A Minibinder Against a HupH C-Terminal Domain

An arginine on a short helix marks this site, offering a binder both a positive charge and a long side chain to lean on. Nearby lie an exposed strand edge and a longer helix. The target is a HupH hydrogenase expression protein C-terminal domain-containing protein from Chromatiaceae.

Target sequence: MTSLSDIPVLAPRGEPLPGESPVVSAVLNQVMELLAQFLASGTAAALDLRRVPRMDAATYQQLKDALSTGEVTATVAADVRVEISETQYPGVWWVTHRNERGDIVTELIEVTEVPAILKSHVADMRAGLQRLEQALALPSSREGTPAPA

Starting binder, 84 residues: MILRLDVEDVTDEEAFAFLDFLRENHTFESEDGEFVTVQINIRDENGETRAVSGLFEPSDEDGKPVIRTSEDAAAAYREFLASR

Backbone model:
Amino acid sequence: MTSLSDIPVLAPRGEPLPGESPVVSAVLNQVMELLAQFLASGTAAALDLRRVPRMDAATYQQLKDALSTGEVTATVAADVRVEISETQYPGVWWVTHRNERGDIVTELIEVTEVPAILKSHVADMRAGLQRLEQALALPSSREGTPAPA
Amino acid sequence: MILRLDVEDVTDEEAFAFLDFLRENHTFESEDGEFVTVQINIRDENGETRAVSGLFEPSDEDGKPVIRTSEDAAAAYREFLASR
């Protein structure tokens, strides 16, 4: 789900087309290098989109369109809502962290097999085991002997 | 063009702070005017490596030190550490 809240827009429509952005090309080349690096050494990598130079709204949208979407999306509903979308390039993930107000607090391109945020925490897994053990041992409240003599 | 810096036991937040320091206090040159990537390879205490990358637009701006090589980036990193 994407927020449609107000955006500080600076680009009136009378301007020339935001045609080819060298920023988009530079990000795509960096993503290519990070993916090649992962394939060579297994090193996961991150690029913080909020720190890319000259990332105006038009450039952001061009980048989003260029990476597009792939087969996997996920949402983590925790203290911070995390929206994860695999791009059309396997192993390249668009990851958005939002606060309770829906504001983006972090936005990353991650290059890895599976973003780390999708891995369950051990403490949560232990709690889940306890719940499962209780469910399997669920006492039907067997009260005494049902059969009379 | 990729300039590489190897560091140990640095958090992603600290690595991004260094990239901000570079952006504010330096200019970048490249042979063809292409964007410059500074890649920070972080080795944790377990010996595992991850990377954090920053993208920089080259500039002819006067008055700021110029980053051209990985050695320049390493020198800037030492300056960053000293400036805290």

All structures and changes in binding described here come from computation, and none is confirmed by measurement.

The arginine is target R51, which meets the binder's first helix. The binder's third strand pairs with target A44 and A46, while its second strand crosses target Q30. Each variant is built on the running best, initially the starting binder, and compared with it.

1. F35G and L55Q come together. Binder F35, in a loop, rests on target P22, V23, A26 and P53, and binder L55, in the third strand, on target A26 and V27. This variant is predicted to perform far worse than the running best. No reliable pose emerges. Stripping nonpolar cover from the patch is a plausible cause, though neither swap is isolated.

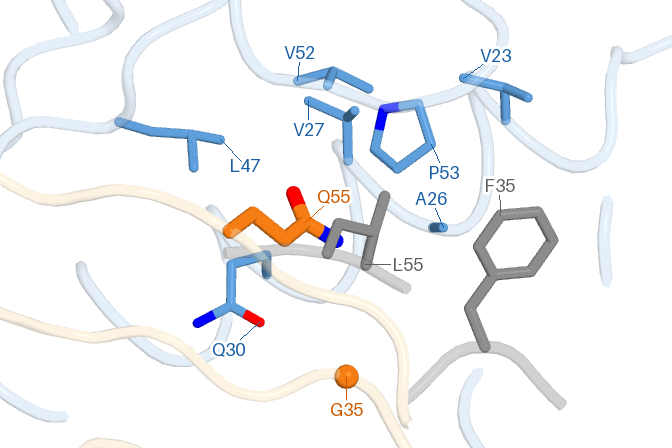
F35G and L55Q near target V23, A26, V27 and P53, with old side chains gray, new ones orange and target residues blue. These views use one predicted model apiece and draw its polar contacts as dashes; the text goes by what most predictions agree on, which may be fewer bonds.

2. S53A alters a third-strand serine that hydrogen-bonds to target Q30 and pairs its backbone with target A46. Predicted binding gets better, and the swap is carried forward. Alanine gives up the Q30 bond but extends the backbone pairing to target D48, perhaps because a small side chain lets the strands settle together.

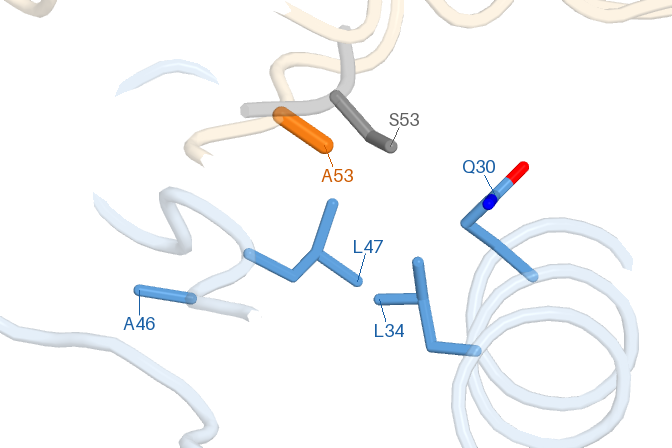
S53A beside target Q30, L34, A46 and L47.

3. R50A and A51G change neighbors in the third strand. Binder R50 grazes target T43 and A44, while binder A51 pairs with target A44 and A46 and leans on A45. The modelled complex seems far more loosely bound. The backbone bonds survive, but the A45 packing goes and the pose shifts. Glycine's flexibility may contribute, although the arginine's removal could matter too.

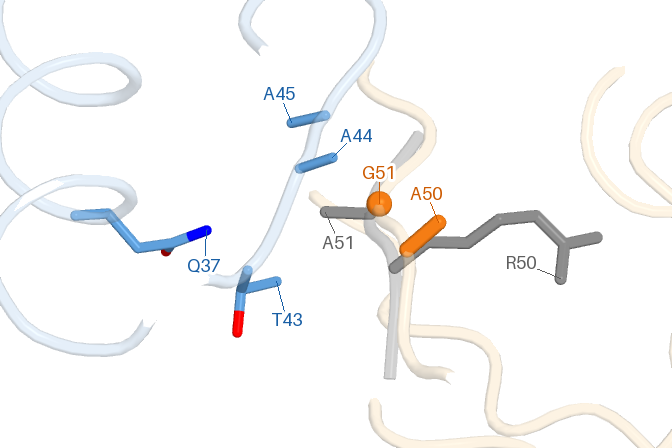
R50A and A51G near target T43, A44 and A45.

4. D20Y and E57A replace acids in the binder's first helix and a loop. D20 forms a salt bridge with target R51, and E57 forms one with target R54 while touching P53. The computed verdict is a severely impaired binder, with no dependable pose. Losing the charge partners of both arginines probably hurts, but their shares cannot be separated.

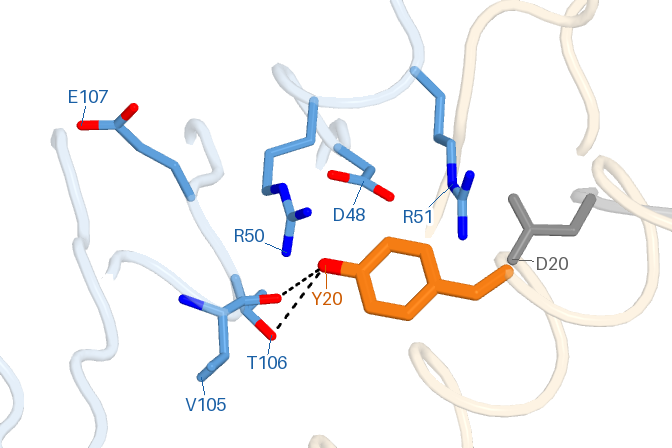
D20Y near target D48, R50 and R51.

5. R4N shortens a first-strand arginine that only brushes target Q37. Against the target, the variant is expected to perform far worse than the running best. It cannot be placed with confidence, a result that so faint a contact does not explain.

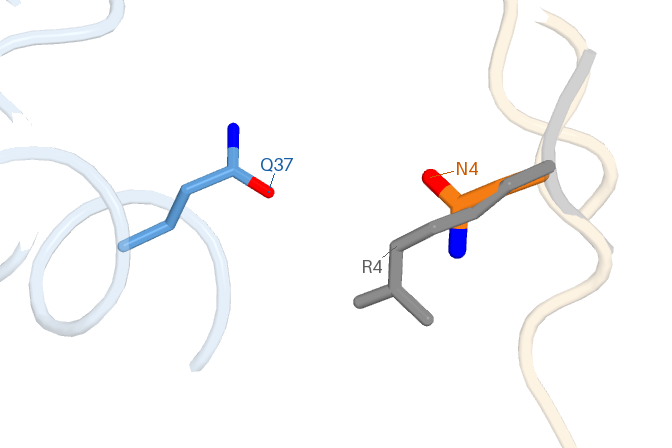
R4N, laid onto the earlier design's pose, near target Q37.

6. A53N replaces the alanine whose backbone pairs with target A46 and D48. Computed binding gets worse. Asparagine reaches target L34 and L47 and adds a bond to the A46 backbone, but the D48 pairing disappears. A larger polar group may sit poorly among these leucines.

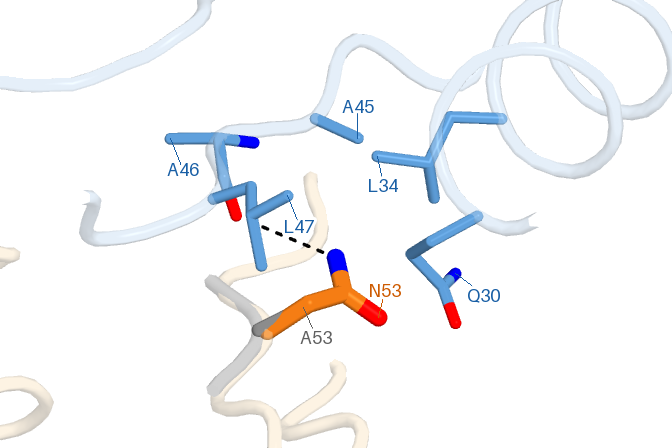
A53N beside target L34, A46 and L47.

7. T37I changes a second-strand threonine that lies against target Q30 and hydrogen-bonds to it. The complex seems more loosely bound in the model. Isoleucine keeps the packing but cannot make the bond, and a new one from binder T49 to target T43 apparently fails to compensate.

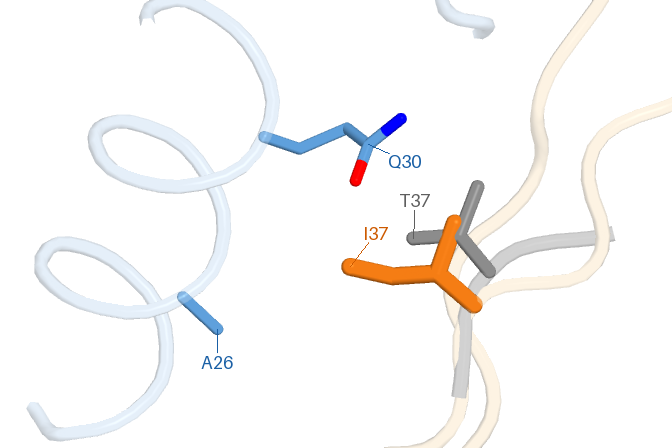
T37I beside target A26 and Q30.

8. E57F replaces the loop glutamate that touches target P53 and bridges to R54. The prediction is an impaired binder. The ring contacts target V23, P53 and R54, and binder F16 gains target R51, but the salt bridge is gone. Binder F35 also leaves target P53, and binder A53 loses its pairing with target D48. Added nonpolar contact seems a poor trade for the charge.

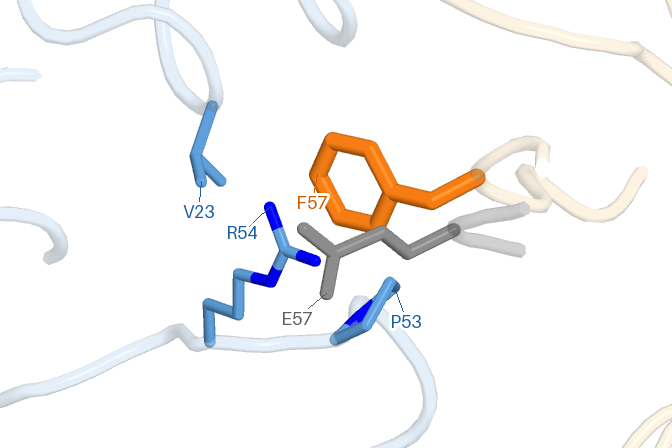
E57F near target V23, P53 and R54.

9. E57K reverses the charge of the same glutamate, the partner of target R54. This variant is predicted to perform far worse than the running best. No trustworthy pose is found. Repulsion between lysine and arginine would explain why it fares worse than the neutral phenylalanine.

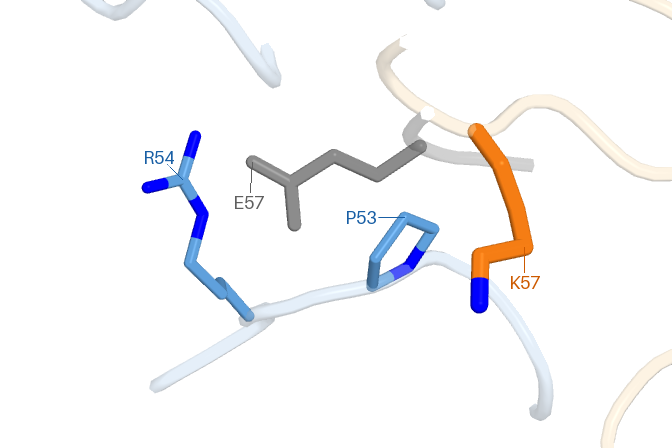
E57K, laid onto the earlier design's pose, near target P53 and R54.

10. F16H changes a first-helix ring that lies against target D48 and L108. Predicted binding gets worse. Histidine keeps D48 but loses L108, suggesting that a smaller, more polar ring covers this surface less well.

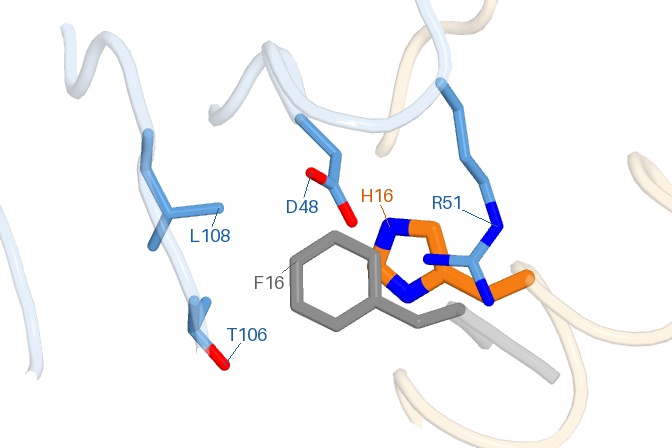
F16H near target D48, R51 and L108.

11. A51I enlarges the third-strand alanine that pairs with target A44 and A46 and touches A45. The modelled complex seems more tightly bound, and this variant becomes the running best. Isoleucine preserves those contacts and reaches target L34 and T43. Its branched side chain suits a strand and probably fills space that alanine leaves empty.

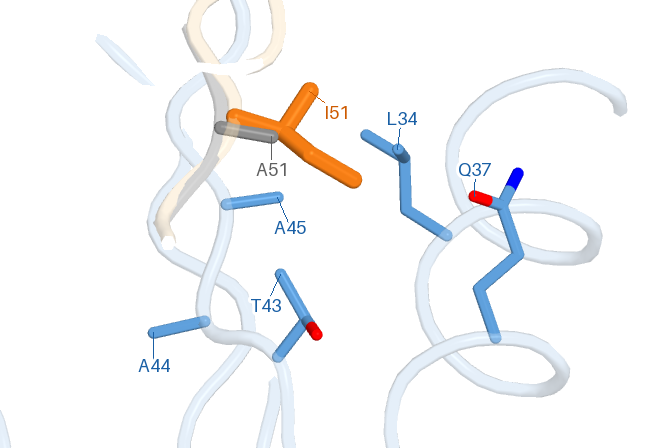
A51I among target L34, T43 and A45.

12. L55Y replaces the third-strand leucine, now resting on target A26. The computed verdict is a greatly impaired binder. Tyrosine still touches A26, but binder T37 loses its bond to target Q30 and binder A53 leaves target L47. The bulky ring may pry the surfaces apart, outweighing relief of a like-charge approach between binder D20 and target D48.

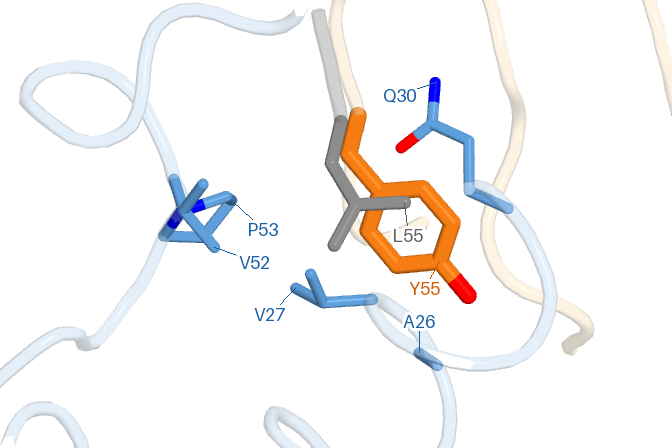
L55Y near target A26, V27 and Q30.

13. F16W and A53S come together. Binder F16 touches target D48 and L108, while binder A53 pairs with target A46 and D48 and contacts L47. The variant is predicted to perform better than the running best, and both swaps are kept. Tryptophan spreads over target A46, L47, D48 and R51. Serine regains the target Q30 bond and touches L34, without the D48 pairing. Binder D20 no longer crowds target D48, and binder R23 stops packing against target R51. The broader ring is a tempting explanation, since alanine outranks serine in variant 2, but neither swap is tested alone in this background.

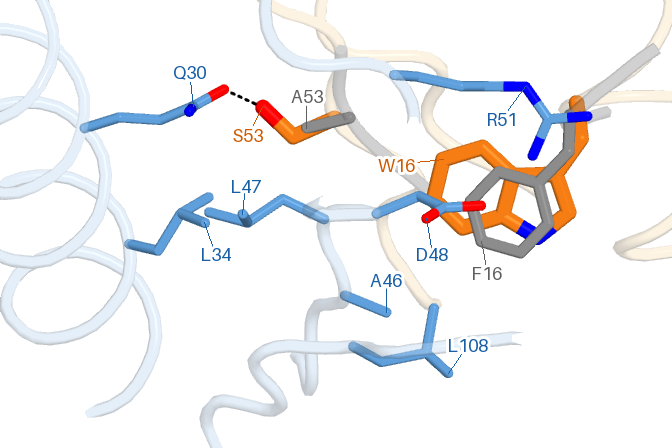
F16W and A53S with target Q30, L34, A46, L47, D48 and R51.

14. F35Y adds a hydroxyl to the loop ring covering target P22, V23, A26 and P53. Predicted binding stays about where it was, and F35 is retained. Tyrosine touches the same residues, so the shared ring probably does the work.

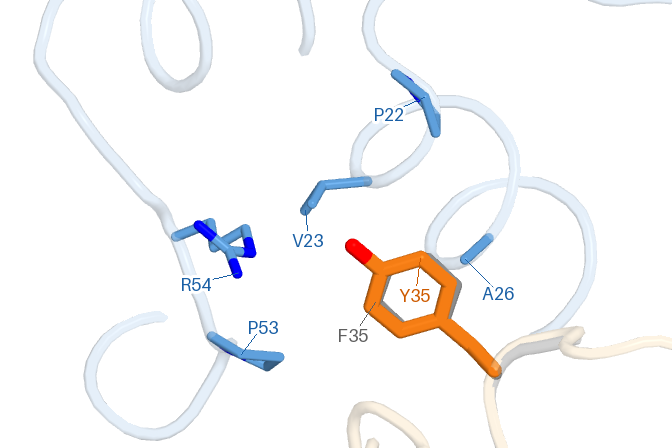
F35Y against target P22, V23, A26 and P53.

15. I51S shrinks the isoleucine that nestles against target L34, T43 and A45. The complex seems far more loosely bound in the model. Serine keeps the backbone pairing and hydrogen-bonds to target Q37, but the packing vanishes. Binder T49, S53 and L55 also lose contacts with target T43, L34 and P53, respectively. A polar bond appears unable to replace nonpolar bulk here.

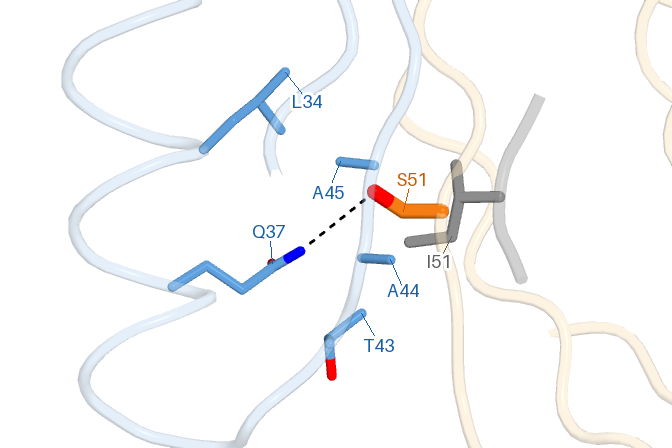
I51S near target L34, Q37, T43 and A45.

16. R4N returns, with the binder arginine now forming a salt bridge to target E33. The prediction is a roughly equivalent binder, and R4 stays. Asparagine makes no lasting target contact, binder T49 loses its bond to target T43, and binder R23 packs against the like-charged target R51. The contrast with variant 5 may reflect a sturdier interface elsewhere, but the contacts do not settle it.

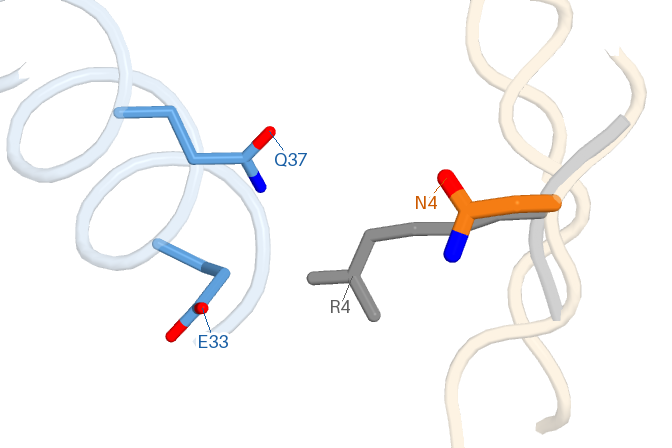
R4N near target E33 and Q37.

The overall best is variant 13, which has a confidently modelled interface and is predicted to bind far better than the start. It differs only by F16W and A51I, since position 53 has returned to serine.

Final binder: MILRLDVEDVTDEEAWAFLDFLRENHTFESEDGEFVTVQINIRDENGETRIVSGLFEPSDEDGKPVIRTSEDAAAAYREFLASR

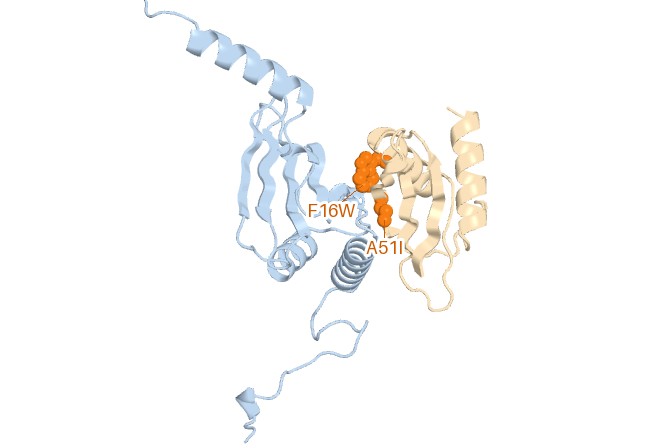
The final complex, with the target pale blue, the binder pale orange and side chains that differ from the start as orange spheres.

The predictions favor a binder strand paired with target A44 and A46, carrying a branched nonpolar residue at binder position 51 to reach target L34 and a small alanine or serine at 53. They favor a large aromatic at binder 16 beside target D48, phenylalanine or tyrosine at 35 over target P22 and P53, leucine at 55 on target A26, and threonine at 37 against target Q30. An acid belongs at binder 57 opposite target R54, and probably at 20 opposite target R51, though that position is never changed alone. On the binder, they disfavor serine at 51, asparagine at 53, histidine at 16, isoleucine at 37, tyrosine at 55, and loss or, especially, reversal of the charge at 57.